The target is a Knr4/Smi1-like domain-containing protein from Roseateles, or possibly one domain of it: MTWRITFPYLNDFPVITPEDIQAFEARNGLKLPQEYAAFLLEHRGAPPRLQNEQGEYRGALFPIDWGGKEAQSYGPEALLSLTFSLFEGKESTSPYRGGANLDDCMTWNEDLHPPGLLPIGTDPGNSLFLIGLEGELTGKIFFLSTWAIPSPMSFEHIGLVAPTFNQFLRSARPDDAS

Its binding site spans strands, helices and loops, mixing aromatic side chains with scattered charges. The starting design, a 71-residue minibinder, meets it with two helices joined by a loop: MSKLEKELEKLEEKLVKQLERMKKPFEFLAILVEEDPLPESEFDLQMRYAEKKMEAYLEAVEKYLEERLKE

The two are predicted to dock like this:
Amino acid sequence: MTWRITFPYLNDFPVITPEDIQAFEARNGLKLPQEYAAFLLEHRGAPPRLQNEQGEYRGALFPIDWGGKEAQSYGPEALLSLTFSLFEGKESTSPYRGGANLDDCMTWNEDLHPPGLLPIGTDPGNSLFLIGLEGELTGKIFFLSTWAIPSPMSFEHIGLVAPTFNQFLRSARPDDAS
Amino acid sequence: MSKLEKELEKLEEKLVKQLERMKKPFEFLAILVEEDPLPESEFDLQMRYAEKKMEAYLEAVEKYLEERLKE
């Protein structure tokens, strides 16, 4: 059975233009990795799911490489709940604005992760998918269990999901549903 | 107040904060169920996944406190 990435909630997310991305980068003093910016432009930051040829949907599981660290009690994979989008400055009645606005999620989570990372999505428990913004981190996709002990958050509680955003999307596996 | 009681208070505050943060993805999932039918199994999986992570935190708290009690 073949499963492909799909974006079933696309129409509930805002159309994003290059100008929207440039404005986000300017107001936050950062540069988005190219593949992630392309995802925002093409898919509006809408959460990916998996779909088979019969039209069945499954949640997307992403493997985590903890680098030999014990899985921090989290485990070897994360289920994606949502990915964030650019709602700021847009007229939108979308119900997802309150939980998926990238600007708000940056501020909401800024005390949970090391510098040089940007939250881009969550699992069902609000643990974070993050993308690297600087240096050797740039473009890599990480996962942070926000439930980890002790605090504050550090790279000791962060696993590697993928070396690029597009490889991150391709790493998705269907949930078992069983 | 003992050192153990102060540490317990911090862990309780973290639990409360994490529960509040957990509301965001659940609010999103509830919207998805109402607007587009998801397979019942996907929704149940996401709910069980979130519960499992909260249970793992509580177990980590117990382990942490047991180690602190040896001091």

All structures and outcomes here are computed predictions about the interface, not measurements. Each trial makes substitutions in the best binder so far, called the parent, and only improvements are carried forward.

What is the predicted effect on affinity of Phe28 to Met, which replaces a first-helix ring lying against target Pro47, Leu82 and Tyr96? Essentially none, so Phe28 stays. Methionine keeps Leu82 and Tyr96 and trades Pro47 for Gly99, suggesting that another sizeable nonpolar side chain can fill this space.

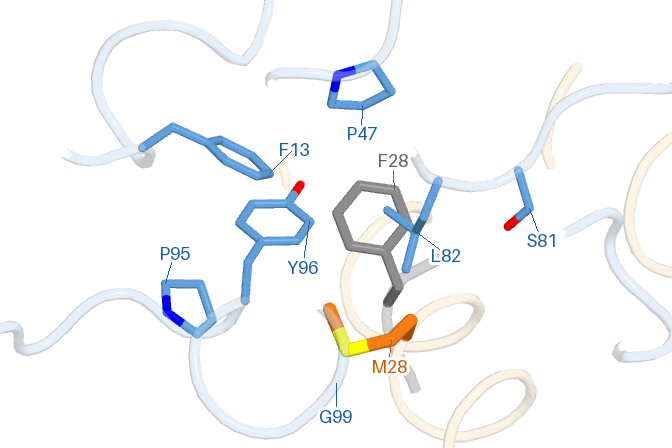
Phe28 to Met, with the old side chain gray, the new one orange and target residues, including Leu82 and Tyr96, blue. Here and below, any dashes link polar atoms that lie close in one sampled model; only those that persist from model to model count as bonds in the text.

Does Leu38 to Met, at a loop residue resting on target Tyr9, hurt or help predicted binding? It helps, and Met38 is kept. Methionine only grazes Tyr9 and Tyr96, so the benefit may be indirect: binder Phe28 gains target Gly98 and Gly99, although binder Lys17 loses its salt bridge to Asp111.

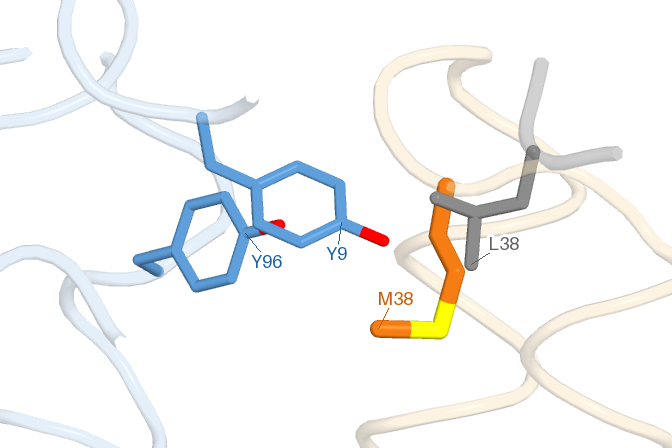
Leu38 to Met beside target Tyr9 and Tyr96, with the old binder overlaid on the new pose.

Is Glu27 to Ala, at a first-helix position with no steady target contact, predicted to bind worse than the parent? Yes, it is worse. Alanine makes no lasting contact either, but binder Phe28 loses target Pro95, Gly98 and Gly99, which may explain the cost.

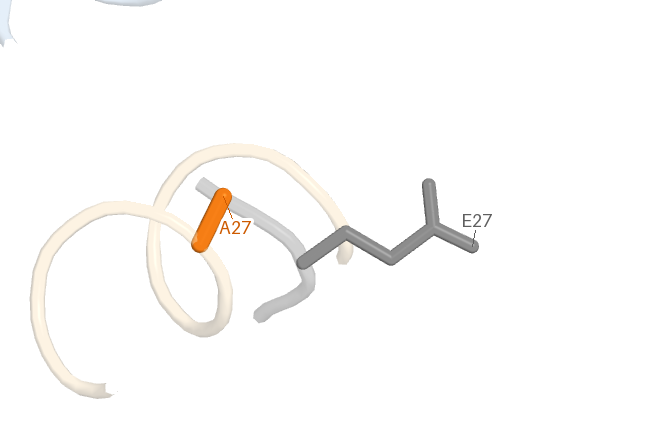
Glu27 to Ala, with no target residue close enough to draw.

How does modelled affinity respond to Gln46 to Tyr, where the second-helix glutamine hydrogen-bonds to target Ser81 and touches Pro124? It falls sharply. The binder can no longer be placed with confidence, so its new contacts are unknown. The ring is probably too bulky for a spot that suits a slim amide.

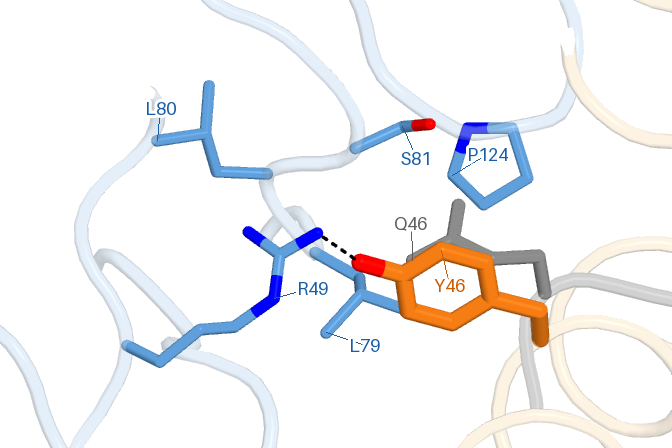
Gln46 to Tyr near target Leu79, Ser81 and Pro124.

Do Gln18 to Met, Lys24 to Glu and Met54 to Leu together hurt or help? Gln18 hydrogen-bonds to target Thr146, Lys24 lies against Trp108, and Met54 brushes Trp147. The combination hurts predicted binding. Met18 and Leu54 both meet Trp147, but the Thr146 bonds vanish and Glu24 leaves Trp108. Either loss could be responsible.

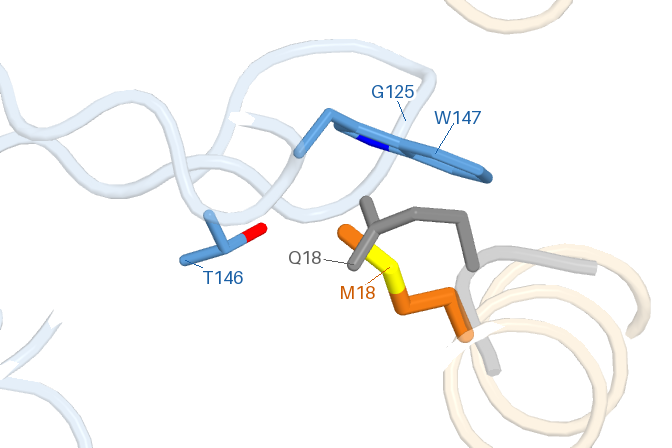
Gln18 to Met beside target Thr146 and Trp147.

Is Leu29 to Phe, at a first-helix residue just reaching target Ser81, expected to bind worse than the parent? No, it is about equivalent, and Leu29 stays. The ring settles against target Leu82, apparently tolerated but adding little.

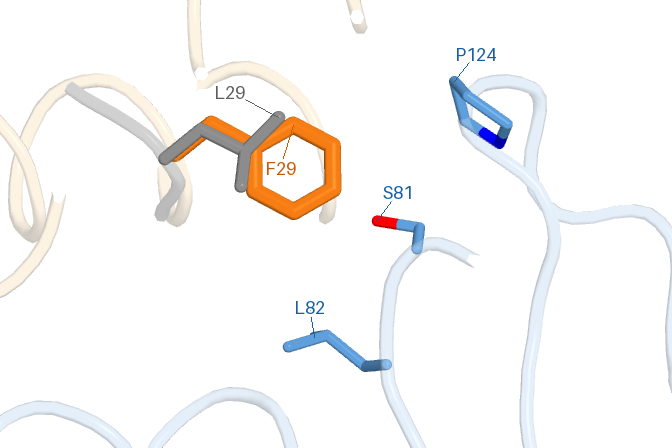
Leu29 to Phe near target Ser81, Leu82 and Pro124.

Is the predicted effect of Pro37 to Ser, where the loop proline sits against target Pro95 and Tyr96, positive, negative or null? Strongly positive, and Ser37 joins the parent. Serine has only glancing contact with target Tyr9 and Asp12, too little to explain the gain. Removing proline's backbone constraint may let the loop settle better.

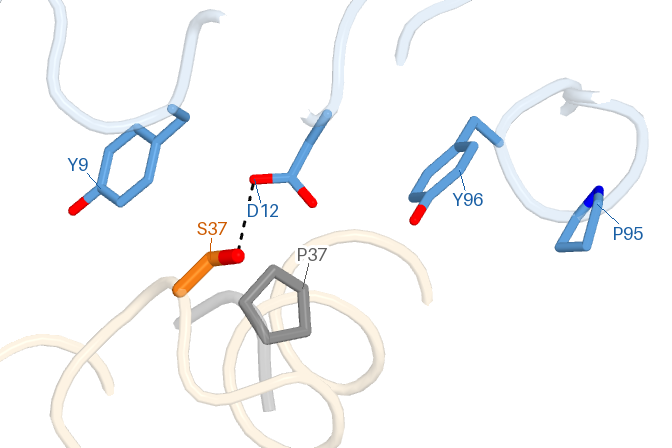
Pro37 to Ser with target Tyr9, Asp12, Pro95 and Tyr96.

Do Ile31 to Ala in the first helix and Asp36 to Gly in the loop, where neither residue steadily touches the target, hurt or help modelled binding? They help, and both are kept. Ala31 and binder Glu27 now meet target Tyr96, and binder Phe28 gains Arg97, while Gly36 has no lasting partner. Less bulk may allow a closer approach, and losing an acid may ease repulsion from target Asp12, but the effects cannot be separated.

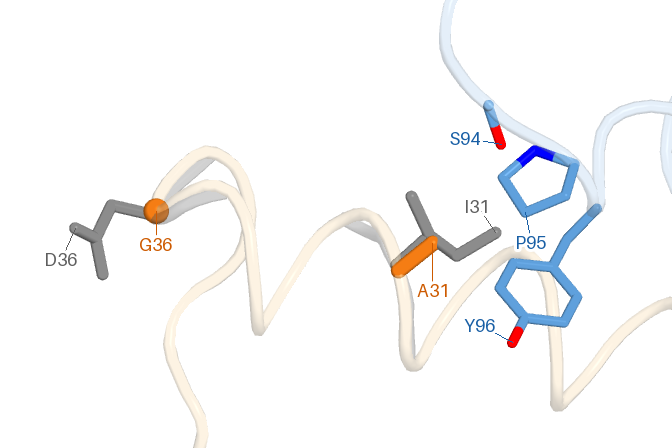
Ile31 to Ala and Asp36 to Gly with target Ser94, Pro95 and Tyr96.

Is Glu42 to Leu, where the second-helix glutamate hydrogen-bonds to target Tyr9 and forms a salt bridge with Arg49, predicted to bind worse? Yes, it is worse. Leucine lies against target Arg49 and Tyr57, but nonpolar contact seems a poor exchange for the charge pair and hydrogen bond.

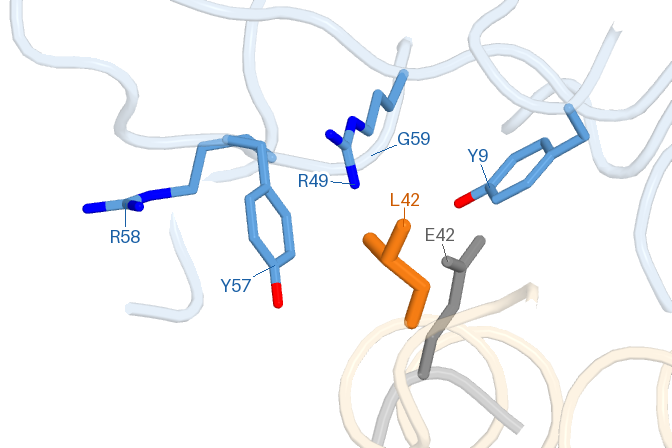
Glu42 to Leu among target Tyr9, Arg49 and Tyr57.

What is the joint effect of Arg21 to Ile, Glu27 to Ala and Leu32 to Phe in the first helix? Arg21 hydrogen-bonds to the backbone of target Trp108 and touches Leu112, Glu27 touches Tyr96, and Leu32 touches Asp12. The predicted effect is negative. Ile21 retains only packing against Trp108, Ala27 keeps Tyr96, and Phe32 adds target Tyr9 and Phe13. Arginine's lost contacts may matter in this setting, though no single cause is isolated.

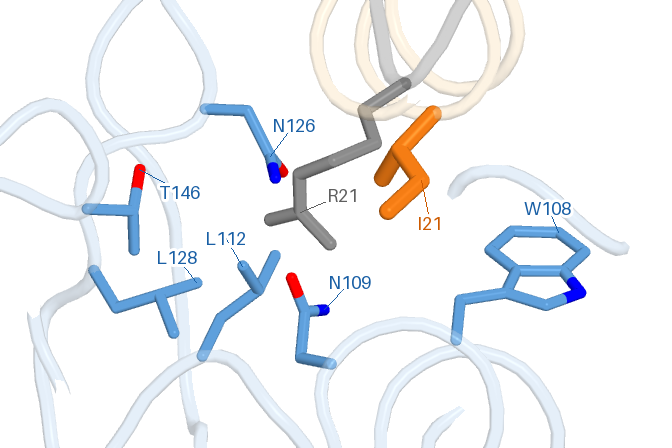
Arg21 to Ile near target Trp108, Leu112 and Asn126.

Do Arg21 to Ile, Pro25 to His and Glu27 to Ala together hurt or help? Arg21 and Glu27 start with the same partners, while Pro25 skims target Leu82, Gly99 and Asn126. The set helps predicted binding and is carried forward. His25 nestles against target Phe84 and Thr122 and hydrogen-bonds to Asn126 and the Gly99 backbone. Ile21 meets Trp108 and Asn126, and Ala27 keeps Tyr96. Histidine plausibly drives the gain by filling a partly polar pocket, though this variant also differs from the previous one in retaining Leu32.

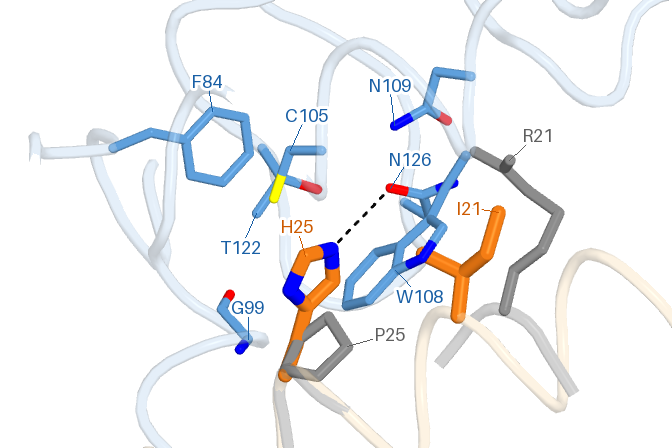
Arg21 to Ile and Pro25 to His with target Phe84, Gly99, Trp108 and Asn126.

Is a variant with Leu32 to Phe, Leu45 to Lys and Ala60 to Asn worse than the parent? Leu32 touches target Asp12, while on the second helix Leu45 touches Ala177 and Ser178, and Ala60 grazes Ile149. No, predicted binding is about equal, and the parent stands. Phe32 reaches a nonpolar patch around target Tyr9 and Phe13, Lys45 forms a salt bridge with Asp175, and Asn60 still grazes Ile149. The new contacts bring no evident net benefit.

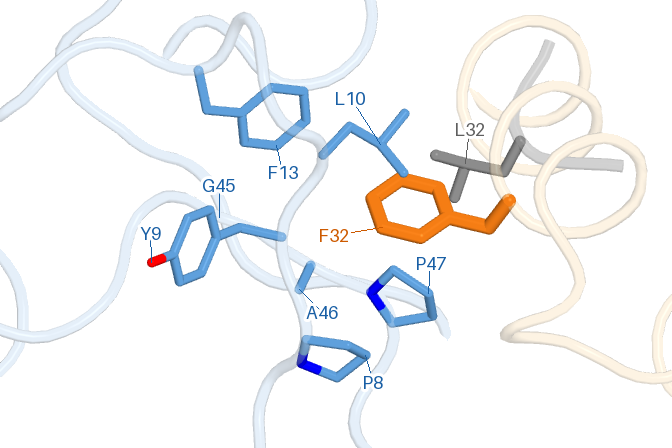
Leu32 to Phe among target Tyr9, Leu10, Phe13 and Pro47.

What do His25 to Arg, in the pocket at target Phe84 and Asn126, and Ala60 to Glu, at the edge of Ile149, do to computed affinity? Very little, and neither is kept. Arginine preserves the bonds to target Gly99 and Asn126 and adds one to Thr122, while Glu60 remains peripheral. The pocket seems to accept either large hydrogen-bond donor.

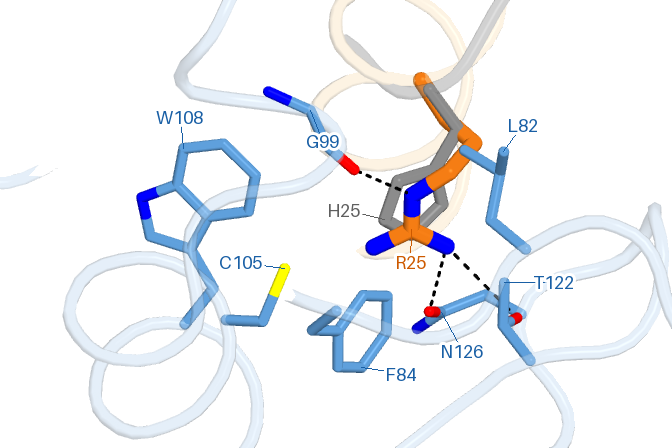
His25 to Arg among target Phe84, Gly99, Thr122 and Asn126.

Do Lys14 to Trp and Glu35 to Pro, both in the first helix, hurt or help? Lys14 hydrogen-bonds to the backbone of target Trp147 and Ala148, and Glu35 sits near the like-charged Asp12. The pair hurts predicted binding. Trp14 bonds to the Thr146 backbone instead, Pro35 has no steady partner, and the binder shifts, with its Lys17 and Ile21 losing target Trp108. Tryptophan's bulk or proline's strain on the helix could be the cause.

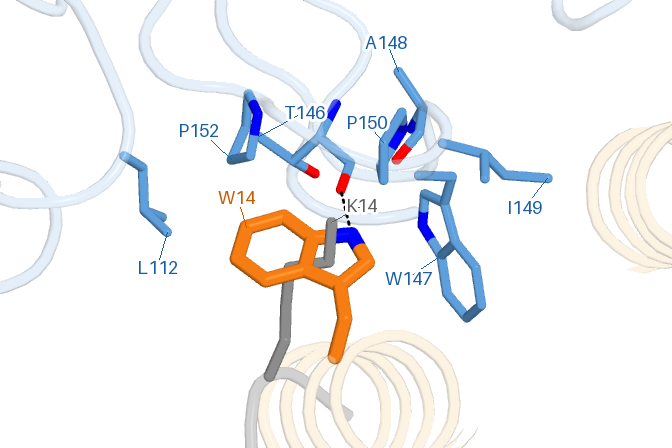
Lys14 to Trp near target Thr146, Trp147, Ala148 and Pro152.

Is Ala60 to Asn alone, where alanine just reaches target Ile149, expected to bind worse? No, it is about equivalent, and Ala60 stays. Asparagine makes the same faint contact, so this position probably contributes little.

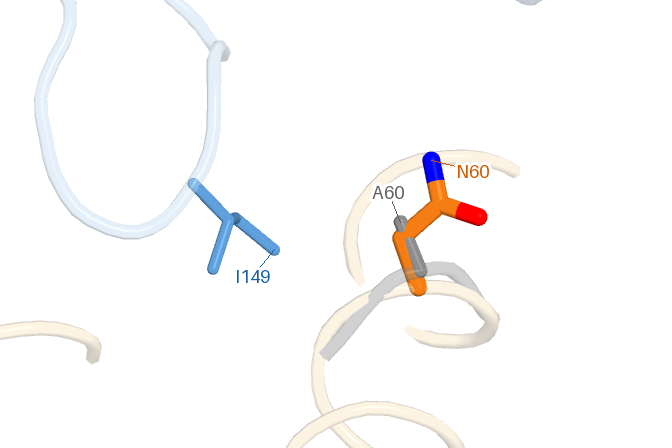
Ala60 to Asn beside target Ile149.

Is the effect of Lys14 to Leu, Gln18 to Asn and Ala27 to Val positive, negative or null? Lys14 bonds to the backbone of target Trp147 and Ala148, Gln18 bonds to Asn126 and Thr146, and Ala27 touches Tyr96. The predicted effect is roughly null, so the parent stands. Leu14 gives up the backbone bonds and meets target Pro152, while Asn18 and Val27 keep their predecessors' partners. An added bond from Asn18 to the Thr146 backbone may offset the loss.

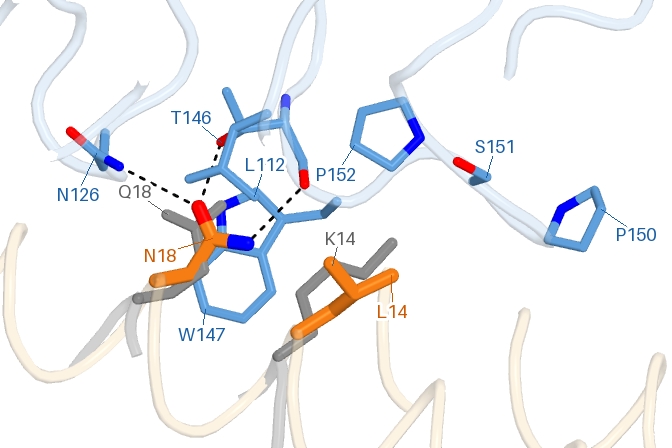
Gln18 to Asn and Lys14 to Leu with target Asn126, Thr146, Trp147 and Pro152.

Do Lys24 to Leu, His25 to Glu and Leu32 to Val hurt or help? Lys24 rests on target Trp108, His25 fills the Phe84 pocket, and Leu32 touches Asp12. They hurt predicted binding. Leu24 loses Trp108, Glu25 holds only Asn126, and Val32 moves to target Pro95 and Tyr96. A charged glutamate cannot donate hydrogen bonds as histidine does, a plausible cause, though the other substitutions may contribute.

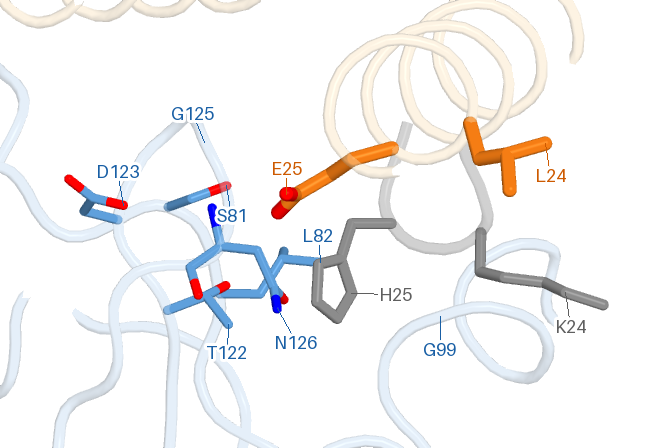
His25 to Glu and Lys24 to Leu with target Gly99, Thr122 and Asn126.

The best design overall carries Arg21 to Ile, Pro25 to His, Glu27 to Ala, Ile31 to Ala, Asp36 to Gly, Pro37 to Ser and Leu38 to Met, and is predicted to bind far better than the start: MSKLEKELEKLEEKLVKQLEIMKKHFAFLAALVEEGSMPESEFDLQMRYAEKKMEAYLEAVEKYLEERLKE

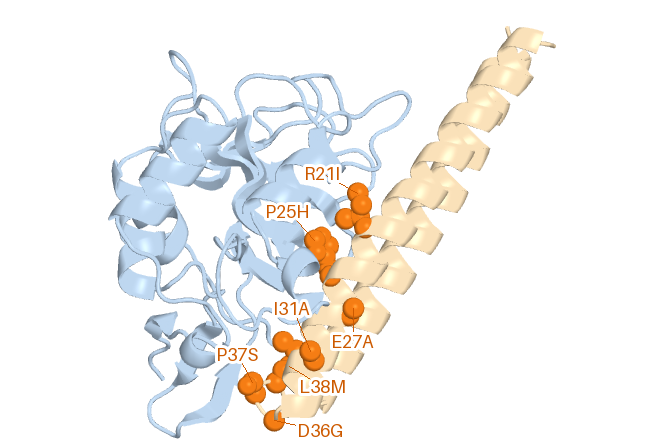
The final complex, with the target pale blue, the binder pale orange and the changed side chains as orange spheres.

What does this target want from a binder? On the first helix, the predictions favor a large hydrogen-bond donor at position 25, reaching target Gly99 and Asn126, and a sizeable nonpolar side chain at 28, against Leu82 and Tyr96. An amide at 18 appears to suit target Thr146, and lysine at 24 to suit Trp108, though that evidence comes from combined substitutions. Around the binder's loop, they favor serine at 37, methionine at 38, and small residues at 31 and 36 together. On the second helix, they favor glutamate at 42 for target Arg49 and Tyr9, and glutamine at 46 for Ser81. Binder Met22, Tyr49 and Tyr57 also line the interface but are untested.

The predictions argue most strongly against tyrosine at 46 and proline at 37, and also against leucine at 42. Less certainly, they disfavor an acid at 25, and tryptophan at 14 paired with proline at 35.